# Mutating a nanobody against a UTRA domain-containing protein

The target was a UTRA domain-containing protein from Bacillales: MRLLKLLQIYEVDGITPKHRSERFDFDEIQGQTFREMNPTEVGSPMILSGIHRYIPFKTTRVQAIDQDGLDFRVLTRNTIYHFEVYTDRKAT

The starting nanobody, numbered sequentially along its chain, was: QVQLVETGGGLVQPGGSLRLSCTASGFTFNGYYMHWVRQAPGKGLEWLSGILIVLDRTFYADSVKGRFTISRDNAKNTLYLQMNSLQPDDTAVYFCAKSGLLRGLGEMDYWGQGTQVTVSS

Computed backbone of the complex, before any changes:
Amino acid sequence: MRLLKLLQIYEVDGITPKHRSERFDFDEIQGQTFREMNPTEVGSPMILSGIHRYIPFKTTRVQAIDQDGLDFRVLTRNTIYHFEVYTDRKAT
Amino acid sequence: QVQLVETGGGLVQPGGSLRLSCTASGFTFNGYYMHWVRQAPGKGLEWLSGILIVLDRTFYADSVKGRFTISRDNAKNTLYLQMNSLQPDDTAVYFCAKSGLLRGLGEMDYWGQGTQVTVSS
């Protein structure tokens, strides 16, 4: 079970920062570290839980996954999430 | 071995049109971004257009919006740029490039060699 630090959220254009949707204020969750509650898979939502606060976070259905080393990027229909995979044993 | 090869550049008169092609080998289009970028003489790189393959979504820089159209043919593993209403300041070397899900110029993993477009009377 991985820890994922949410570095930045983008519009699907891959460059414009996304600050909120109609249902979410992304500025409240950006920079937070989450536990990945299930394996991230195309066709399913990501289900995440904040490690320092009880912040539930569920995406819409994953469309694509782009992992390059510790950089973990997830596309949904309307959003790109950029995480850092966090393997520090001193965390929580 | 990923390769991107641009073709279709040349000399064109102001107001003219040109279609560039970029043929990929060593990979199939994998759902991520493909891009067109240009470099005018003595200038830096300018991103022009991108297509996010998995969602079939296209994006354009303001400088080319309405004049240029990005498209693709997956069966030929080829990306296109249709350029209309060309002006002398469109003179540049045009590159295709591939990135992952992000599109900043530092995110481009692979570049073609470029094709020269010259707009002059």
């Amino acid at each position: 079970m991985r820890l994922l630090k949410l570095l930045q959220i983008y519009e699907v254009d891959g460059i414009t920062p996304k600050h909120r949707s109609e249902r979410f204020d992304f500025d409240e969750i950006q920079g937070q570290t989450f536990r990945e509650m299930n394996p991230t898979e195309v066709g399913s939502p990501m289900i995440l839980s904040g490690i320092h606060r009880y912040i539930p976070f569920k995406t819409t259905r994953v469309q694509a996954i782009d992992q390059d080393g510790l950089d973990f990027r997830v596309l949904t229909r309307n959003t790109i999430y950029h995480f850092e995979v966090y393997t520090d044993r001193k965390a929580t | 071995q990923v390769q991107l090869v641009e073709t279709g550049g040349g000399l064109v008169q102001p107001g003219g049109s040109l279609r560039l092609s970029c043929t990929a080998s060593g990979f199939t289009f994998n759902g991520y971004y493909m891009h067109w970028v240009r470099q005018a003489p003595g200038k830096g790189l300018e991103w022009l257009s991108g297509i996010l393959i998995v969602l079939d979504r296209t994006f354009y820089a303001d400088s080319v919006k309405g004049r240029f159209t990005i498209s693709r043919d997956n069966a030929k593993n080829t990306l296109y740029l249709q350029m209309n209403s060309l002006q002398p300041d469109d003179t540049a070397v045009y590159f295709c490039a591939k990135s992952g899900l992000l599109r900043g110029l530092g995110e481009m993993d692979y570049w073609g060699q470029g094709t020269q477009v010259t707009v002059s009377s």

All structures and binding outcomes described here were predicted by computation, and none was measured.

## CDR2 and CDR1 at the target's Val12–Asp13 loop

The first variant changed binder phenylalanine 59 to proline, and the model said this greatly weakened the interface. Phe59, in CDR2, had rested against target Val12 and Asp13, whereas the mutant could not be placed reliably. Proline removed the aromatic surface and may also have distorted the backbone. The starting design remained the current lead.

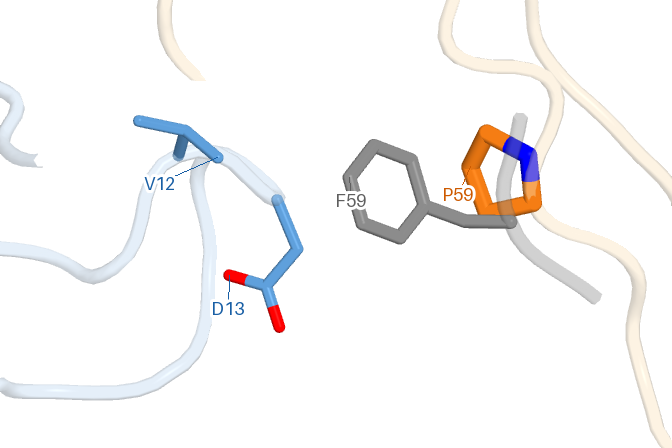
Phenylalanine 59 (gray) to proline (orange), with target Val12 and Asp13 in blue. Dashes in these pictures mark polar contacts in a single prediction; some don't hold up in repeat predictions, and the text doesn't count them.

Mutating tyrosine 33 to leucine in CDR1 was scored as a predicted loss. Tyr33 had hydrogen-bonded to the backbone of target Val12 and Asp13 and leaned on Asp13. Leucine, shorter and lacking a hydroxyl, kept no consistent contact, and binder Tyr32 also let go of target Ile65.

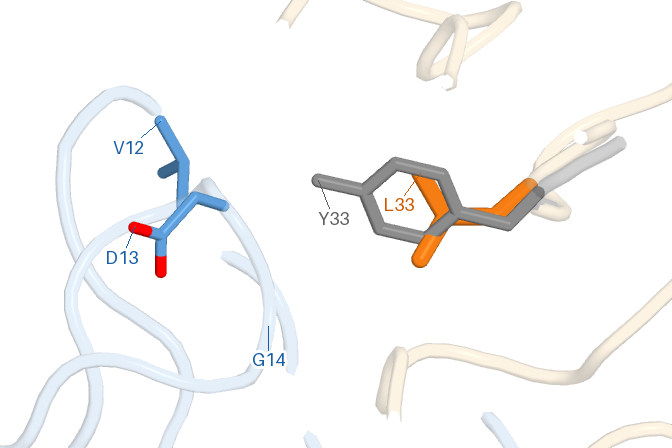
Tyrosine 33 to leucine, beside target Val12, Asp13 and Gly14.

As a result of changing arginine 57 to histidine in CDR2, predicted affinity fell. Both side chains only grazed target Val12 and Arg77, so the contacts did not explain the drop.

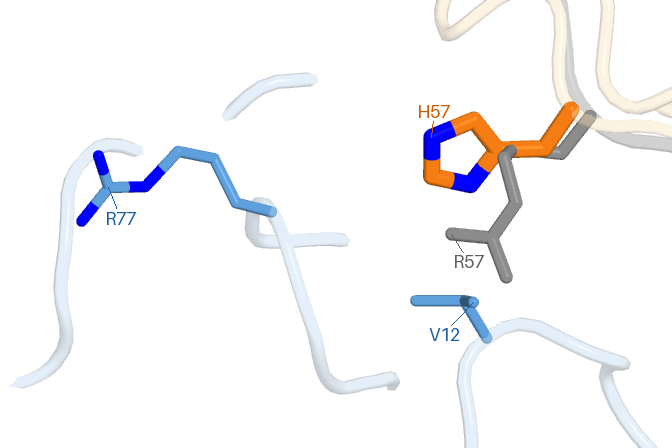
Arginine 57 to histidine, near target Val12 and Arg77.

## CDR3 and its neighbors around target Arg73

The double mutant of leucine 52 to asparagine in CDR2 and leucine 102 to glycine in CDR3 was expected to bind less avidly than the current lead. Leu52 had packed against target Leu75, and Leu102 against target Tyr10, Gly14 and Arg73. Their replacements made only glancing contacts, and binder Tyr33 and Arg103 lost backbone bonding to target Asp13 and Gly14, respectively. Neither mutation could be blamed alone.

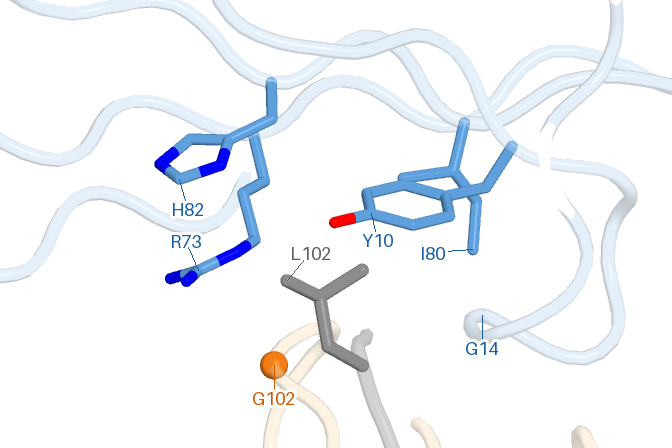
Leucine 102 to glycine, with target Tyr10, Gly14 and Arg73.

According to the model, changing binder leucine 102 to asparagine strengthened the interface. Asn102 kept only the contact with target Arg73, while binder Tyr33 traded its hydrogen bond to target Asp13 for one to the Gly14 backbone. A polar residue may have suited the charged neighbor better, or let the loops settle differently. This variant became the current lead.

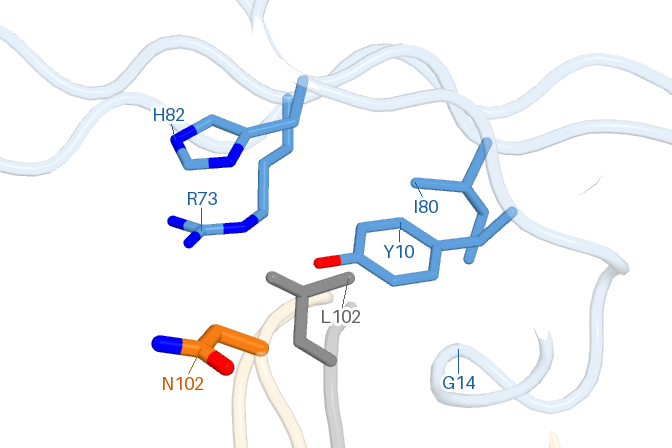
Leucine 102 to asparagine, with target Tyr10, Gly14 and Arg73.

For leucine 101 to arginine in CDR3, the computed verdict was a large loss. Leu101 had nestled against target Asp66, Arg73, Val74 and Leu75, with its backbone hydrogen-bonded to Asp66. No dependable binding mode emerged for the mutant, perhaps because a long, charged side chain fitted poorly into this partly nonpolar patch.

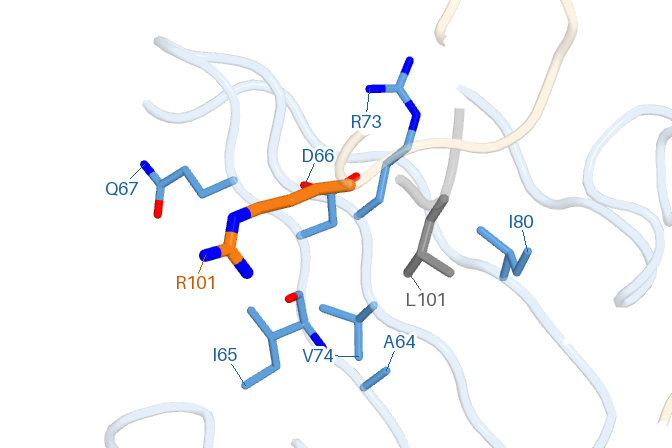
Leucine 101 to arginine, overlaid on the earlier design's pose near target Asp66, Arg73 and Val74.

With glycine 31 to tyrosine in CDR1 and arginine 103 to asparagine in CDR3, modelled affinity declined. Gly31 had skimmed target Ala64 and Leu75, but Tyr31 found no steady partner. Asn103 preserved arginine's hydrogen bond to the target Asp13 backbone and its packing against Ile15. Binder Tyr32 stopped packing against target Ile65, a possible cost that could not be assigned to either mutation.

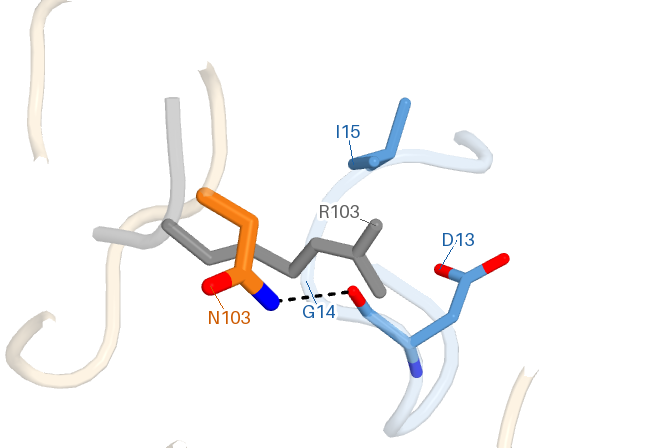
Arginine 103 to asparagine, beside target Asp13, Gly14 and Ile15.

The CDR3 mutant combining glycine 100 to serine with asparagine 102 to glycine was expected to bind more avidly than the current lead. Position 100 lost its faint contact with target Asp66, and position 102 went from packing against target Arg73 to merely brushing it and Asp66.

Elsewhere, binder Leu105 gained a backbone-to-backbone hydrogen bond with target Asp13, and binder Tyr33 and Leu101 gained packing against target Asp13 and Ala64, respectively. This rearrangement apparently outweighed the hydrogen bonds lost from binder Tyr32 and Leu101. Both mutations were carried forward in the current lead, their separate contributions unknown.

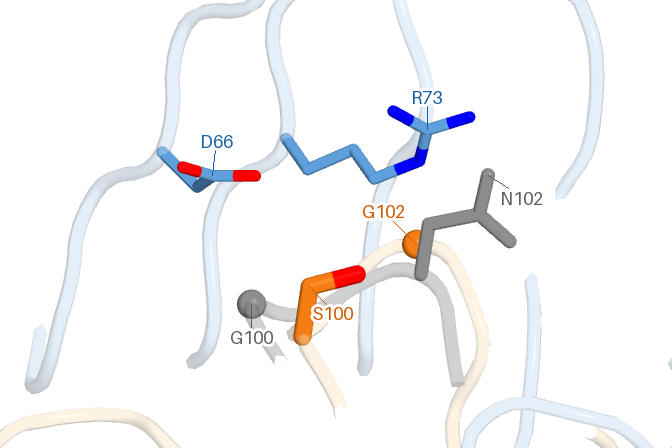
Asparagine 102 to glycine and glycine 100 to serine, near target Asp66 and Arg73.

The model said that changing binder leucine 101 to aspartate sharply weakened the interface. Leucine had covered target Ala64, Asp66, Arg73 and Leu75, and the mutant had no trustworthy placement. Repulsion from Asp66 was possible, but since both charges fared badly here, loss of nonpolar packing was the simpler inference.

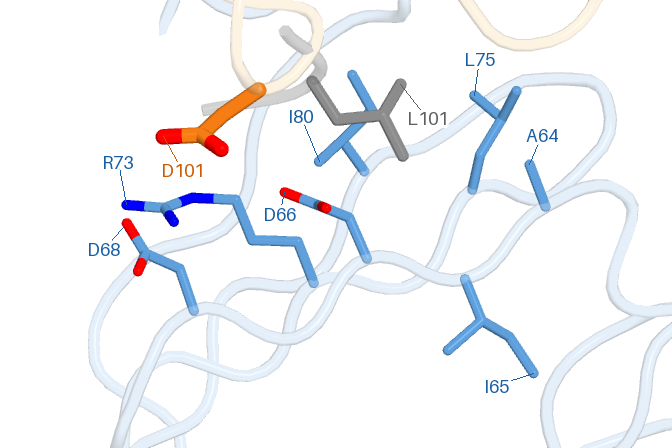
Leucine 101 to aspartate, overlaid on the earlier design's pose near target Ala64, Asp66, Arg73 and Leu75.

## Between the target's Asp13 loop and Leu75 strand

Changing binder tyrosine 33 to methionine was scored as a large predicted loss. Tyrosine had hydrogen-bonded to the target Val12 backbone and pressed against Asp13, while methionine scarcely reached either. Binder Leu105 also lost its hold on target Asp13, and a new hydrogen bond from binder Ser100 to target Asp66 evidently did not compensate.

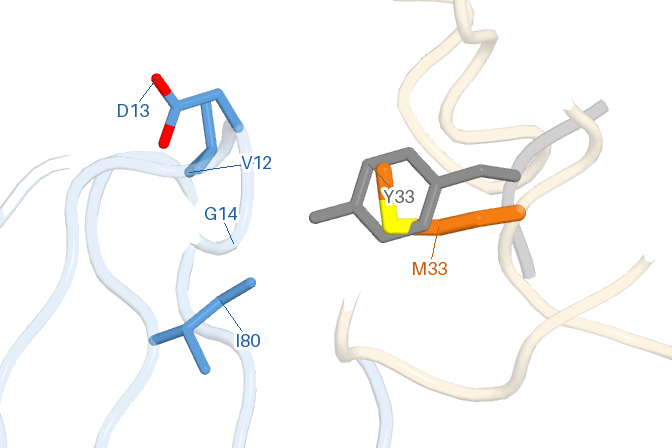
Tyrosine 33 to methionine, beside target Val12, Asp13 and Gly14.

As a result of mutating leucine 55 to tyrosine in CDR2, predicted affinity dropped steeply. Leu55 had fitted against target Gln63, Leu75 and Arg77, but the mutant's position on the target was uncertain. The larger, rigid ring may have been too bulky for that spot.

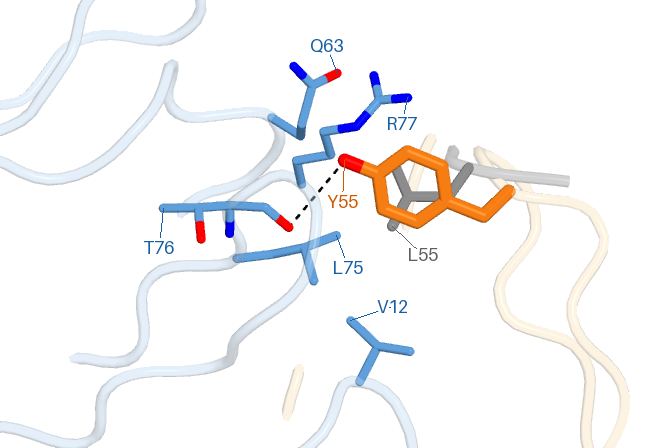
Leucine 55 to tyrosine, with target Gln63, Leu75 and Arg77.

The binder carrying arginine 57 to lysine and glycine 102 to leucine was expected to bind far less avidly than the current lead. By now Arg57 packed against target Val12 and hydrogen-bonded to the backbone of target Arg77; lysine kept only the packing. Leu102 reached target Tyr10, Gly14, Arg73 and Ile80, much more than glycine had, yet binder Leu101 slipped off target Ala64 and Asp66. Added bulk may have displaced useful contacts, although this variant did not separate the two mutations.

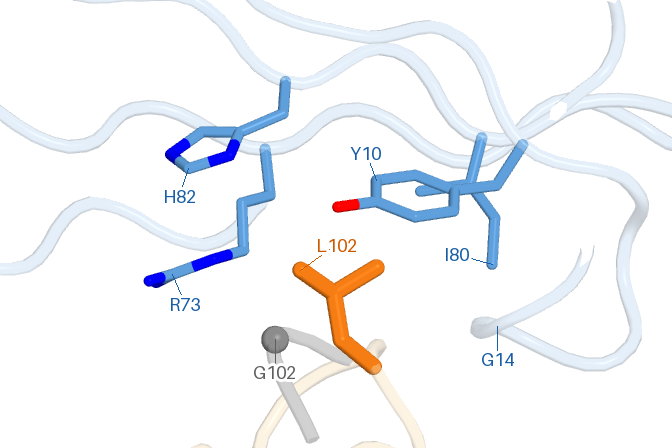
Glycine 102 to leucine, with target Tyr10, Gly14, Arg73 and Ile80.

In the model, pairing leucine 101 to phenylalanine with glycine 104 to arginine in CDR3 greatly weakened the interface. Phe101 stayed on leucine's patch, exchanging target Asp66 for Ile65 and Ile80. Arg104 hydrogen-bonded to target Tyr10, whereas glycine had lightly touched Asp13 and Gly14. Binder Leu105 lost its bond and packing with target Asp13, suggesting that one or both larger side chains had shifted the loop.

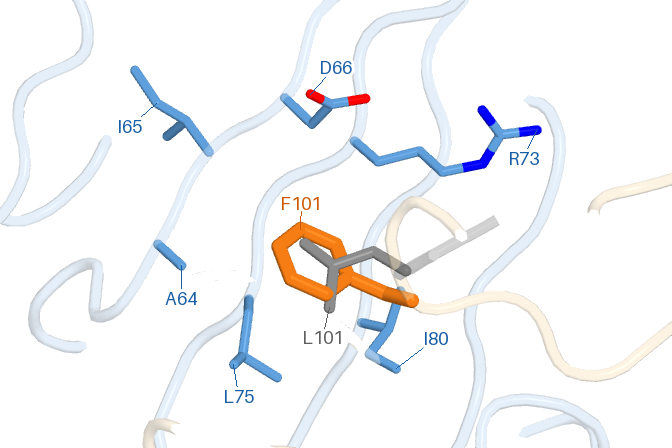
Leucine 101 to phenylalanine, among target Ala64, Ile65, Asp66, Arg73, Leu75 and Ile80.

For binder tyrosine 33 to aspartate together with arginine 103 to tryptophan, the computed verdict was a large loss. Tyr33 had held target Val12 and Asp13, while Arg103 by then only grazed target Ile15. The mutant gave no credible complex. Placing aspartate near target Asp13 may have caused repulsion, but the bulky tryptophan could also have contributed.

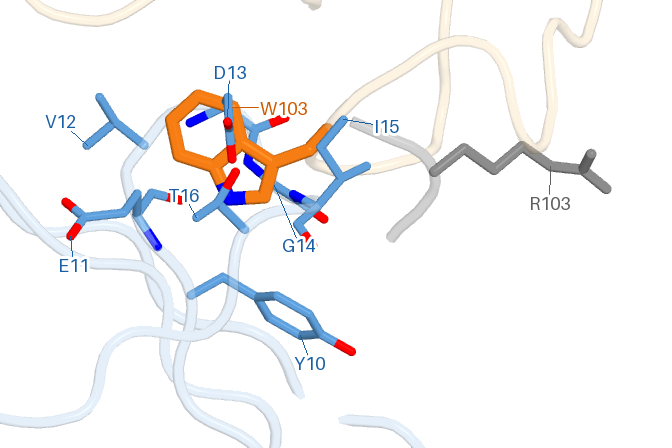
Arginine 103 to tryptophan, overlaid on the earlier design's pose along target Tyr10 through Thr16.

With leucine 52 to asparagine and valine 54 to isoleucine in CDR2, modelled affinity fell sharply. Leu52 had lain against target Leu75, and Val54 had brushed target Gln63, Ala64 and Leu75. The mutant could not be positioned with confidence. Both variants containing Asn52 fared poorly, hinting that this site preferred a nonpolar residue, though that mutation was never tested alone.

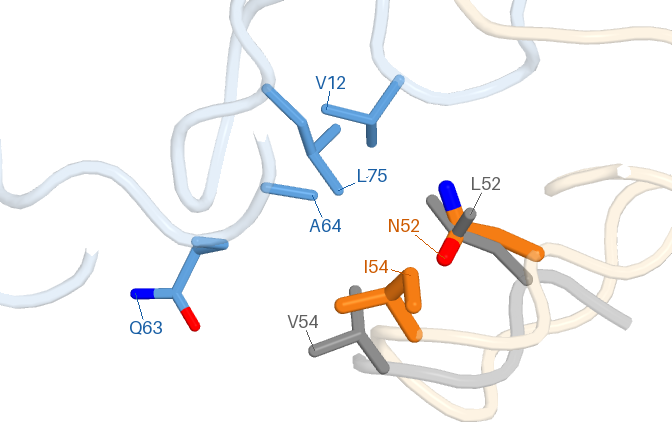
Valine 54 to isoleucine and leucine 52 to asparagine, near target Val12, Gln63, Ala64 and Leu75.

The binder's tyrosine 33 to valine mutant was expected to bind far less avidly than the current lead. Valine kept neither the hydrogen bond to target Val12 nor the packing against Asp13, and binder Leu105 again detached from that loop. As with leucine and methionine, nonpolar character alone seemed unable to replace tyrosine's reach and hydroxyl.

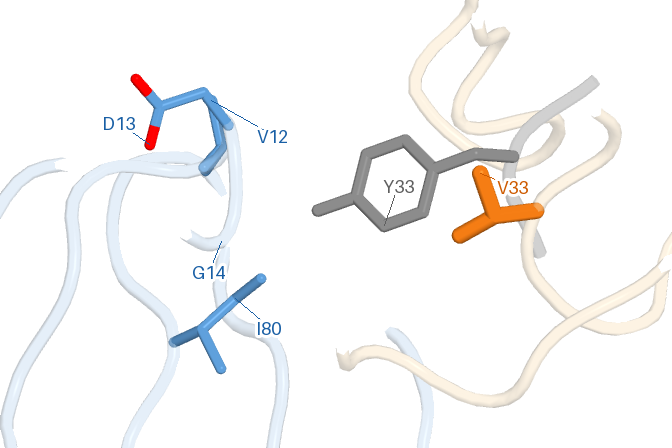
Tyrosine 33 to valine, beside target Val12, Asp13 and Gly14.

## The whole interface

The best design differed from the start by glycine 100 to serine and leucine 102 to glycine. It was predicted to bind better than the starting nanobody, with moderate confidence in its modelled interface.

Its sequence was: QVQLVETGGGLVQPGGSLRLSCTASGFTFNGYYMHWVRQAPGKGLEWLSGILIVLDRTFYADSVKGRFTISRDNAKNTLYLQMNSLQPDDTAVYFCAKSSLGRGLGEMDYWGQGTQVTVSS

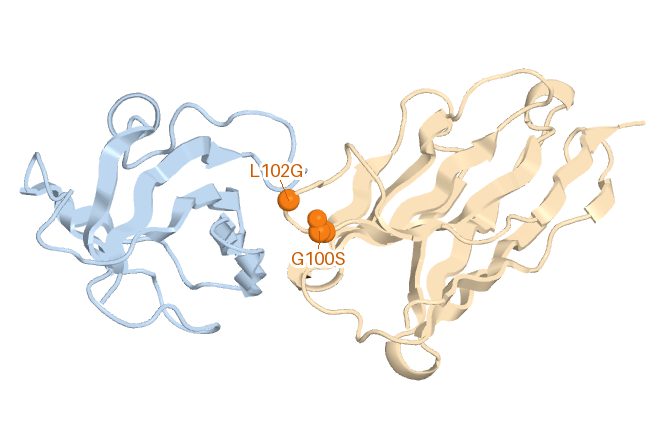
The final complex, with the target pale blue, the binder pale orange and side chains that differ from the start as orange spheres.

The predictions favored a binder that held two parts of this target. At the target's Val12–Asp13 loop, they favored tyrosine at binder position 33 for hydrogen bonding and packing, an aromatic Phe59, and a CDR3 shape that let the Leu105 backbone pair with target Asp13. Binder Arg57 bridged from this loop to target Arg77. Around target Leu75, they favored medium-sized nonpolar side chains: binder Leu55, Leu101 and, less certainly, Leu52.

At binder position 102, the predictions preferred asparagine to leucine, and glycine paired with Ser100 above both. They argued against charge at 101, proline at 59, histidine at 57, tyrosine at 55 and every tested replacement of Tyr33, and gave no reward to larger side chains that added contacts while loosening these anchors.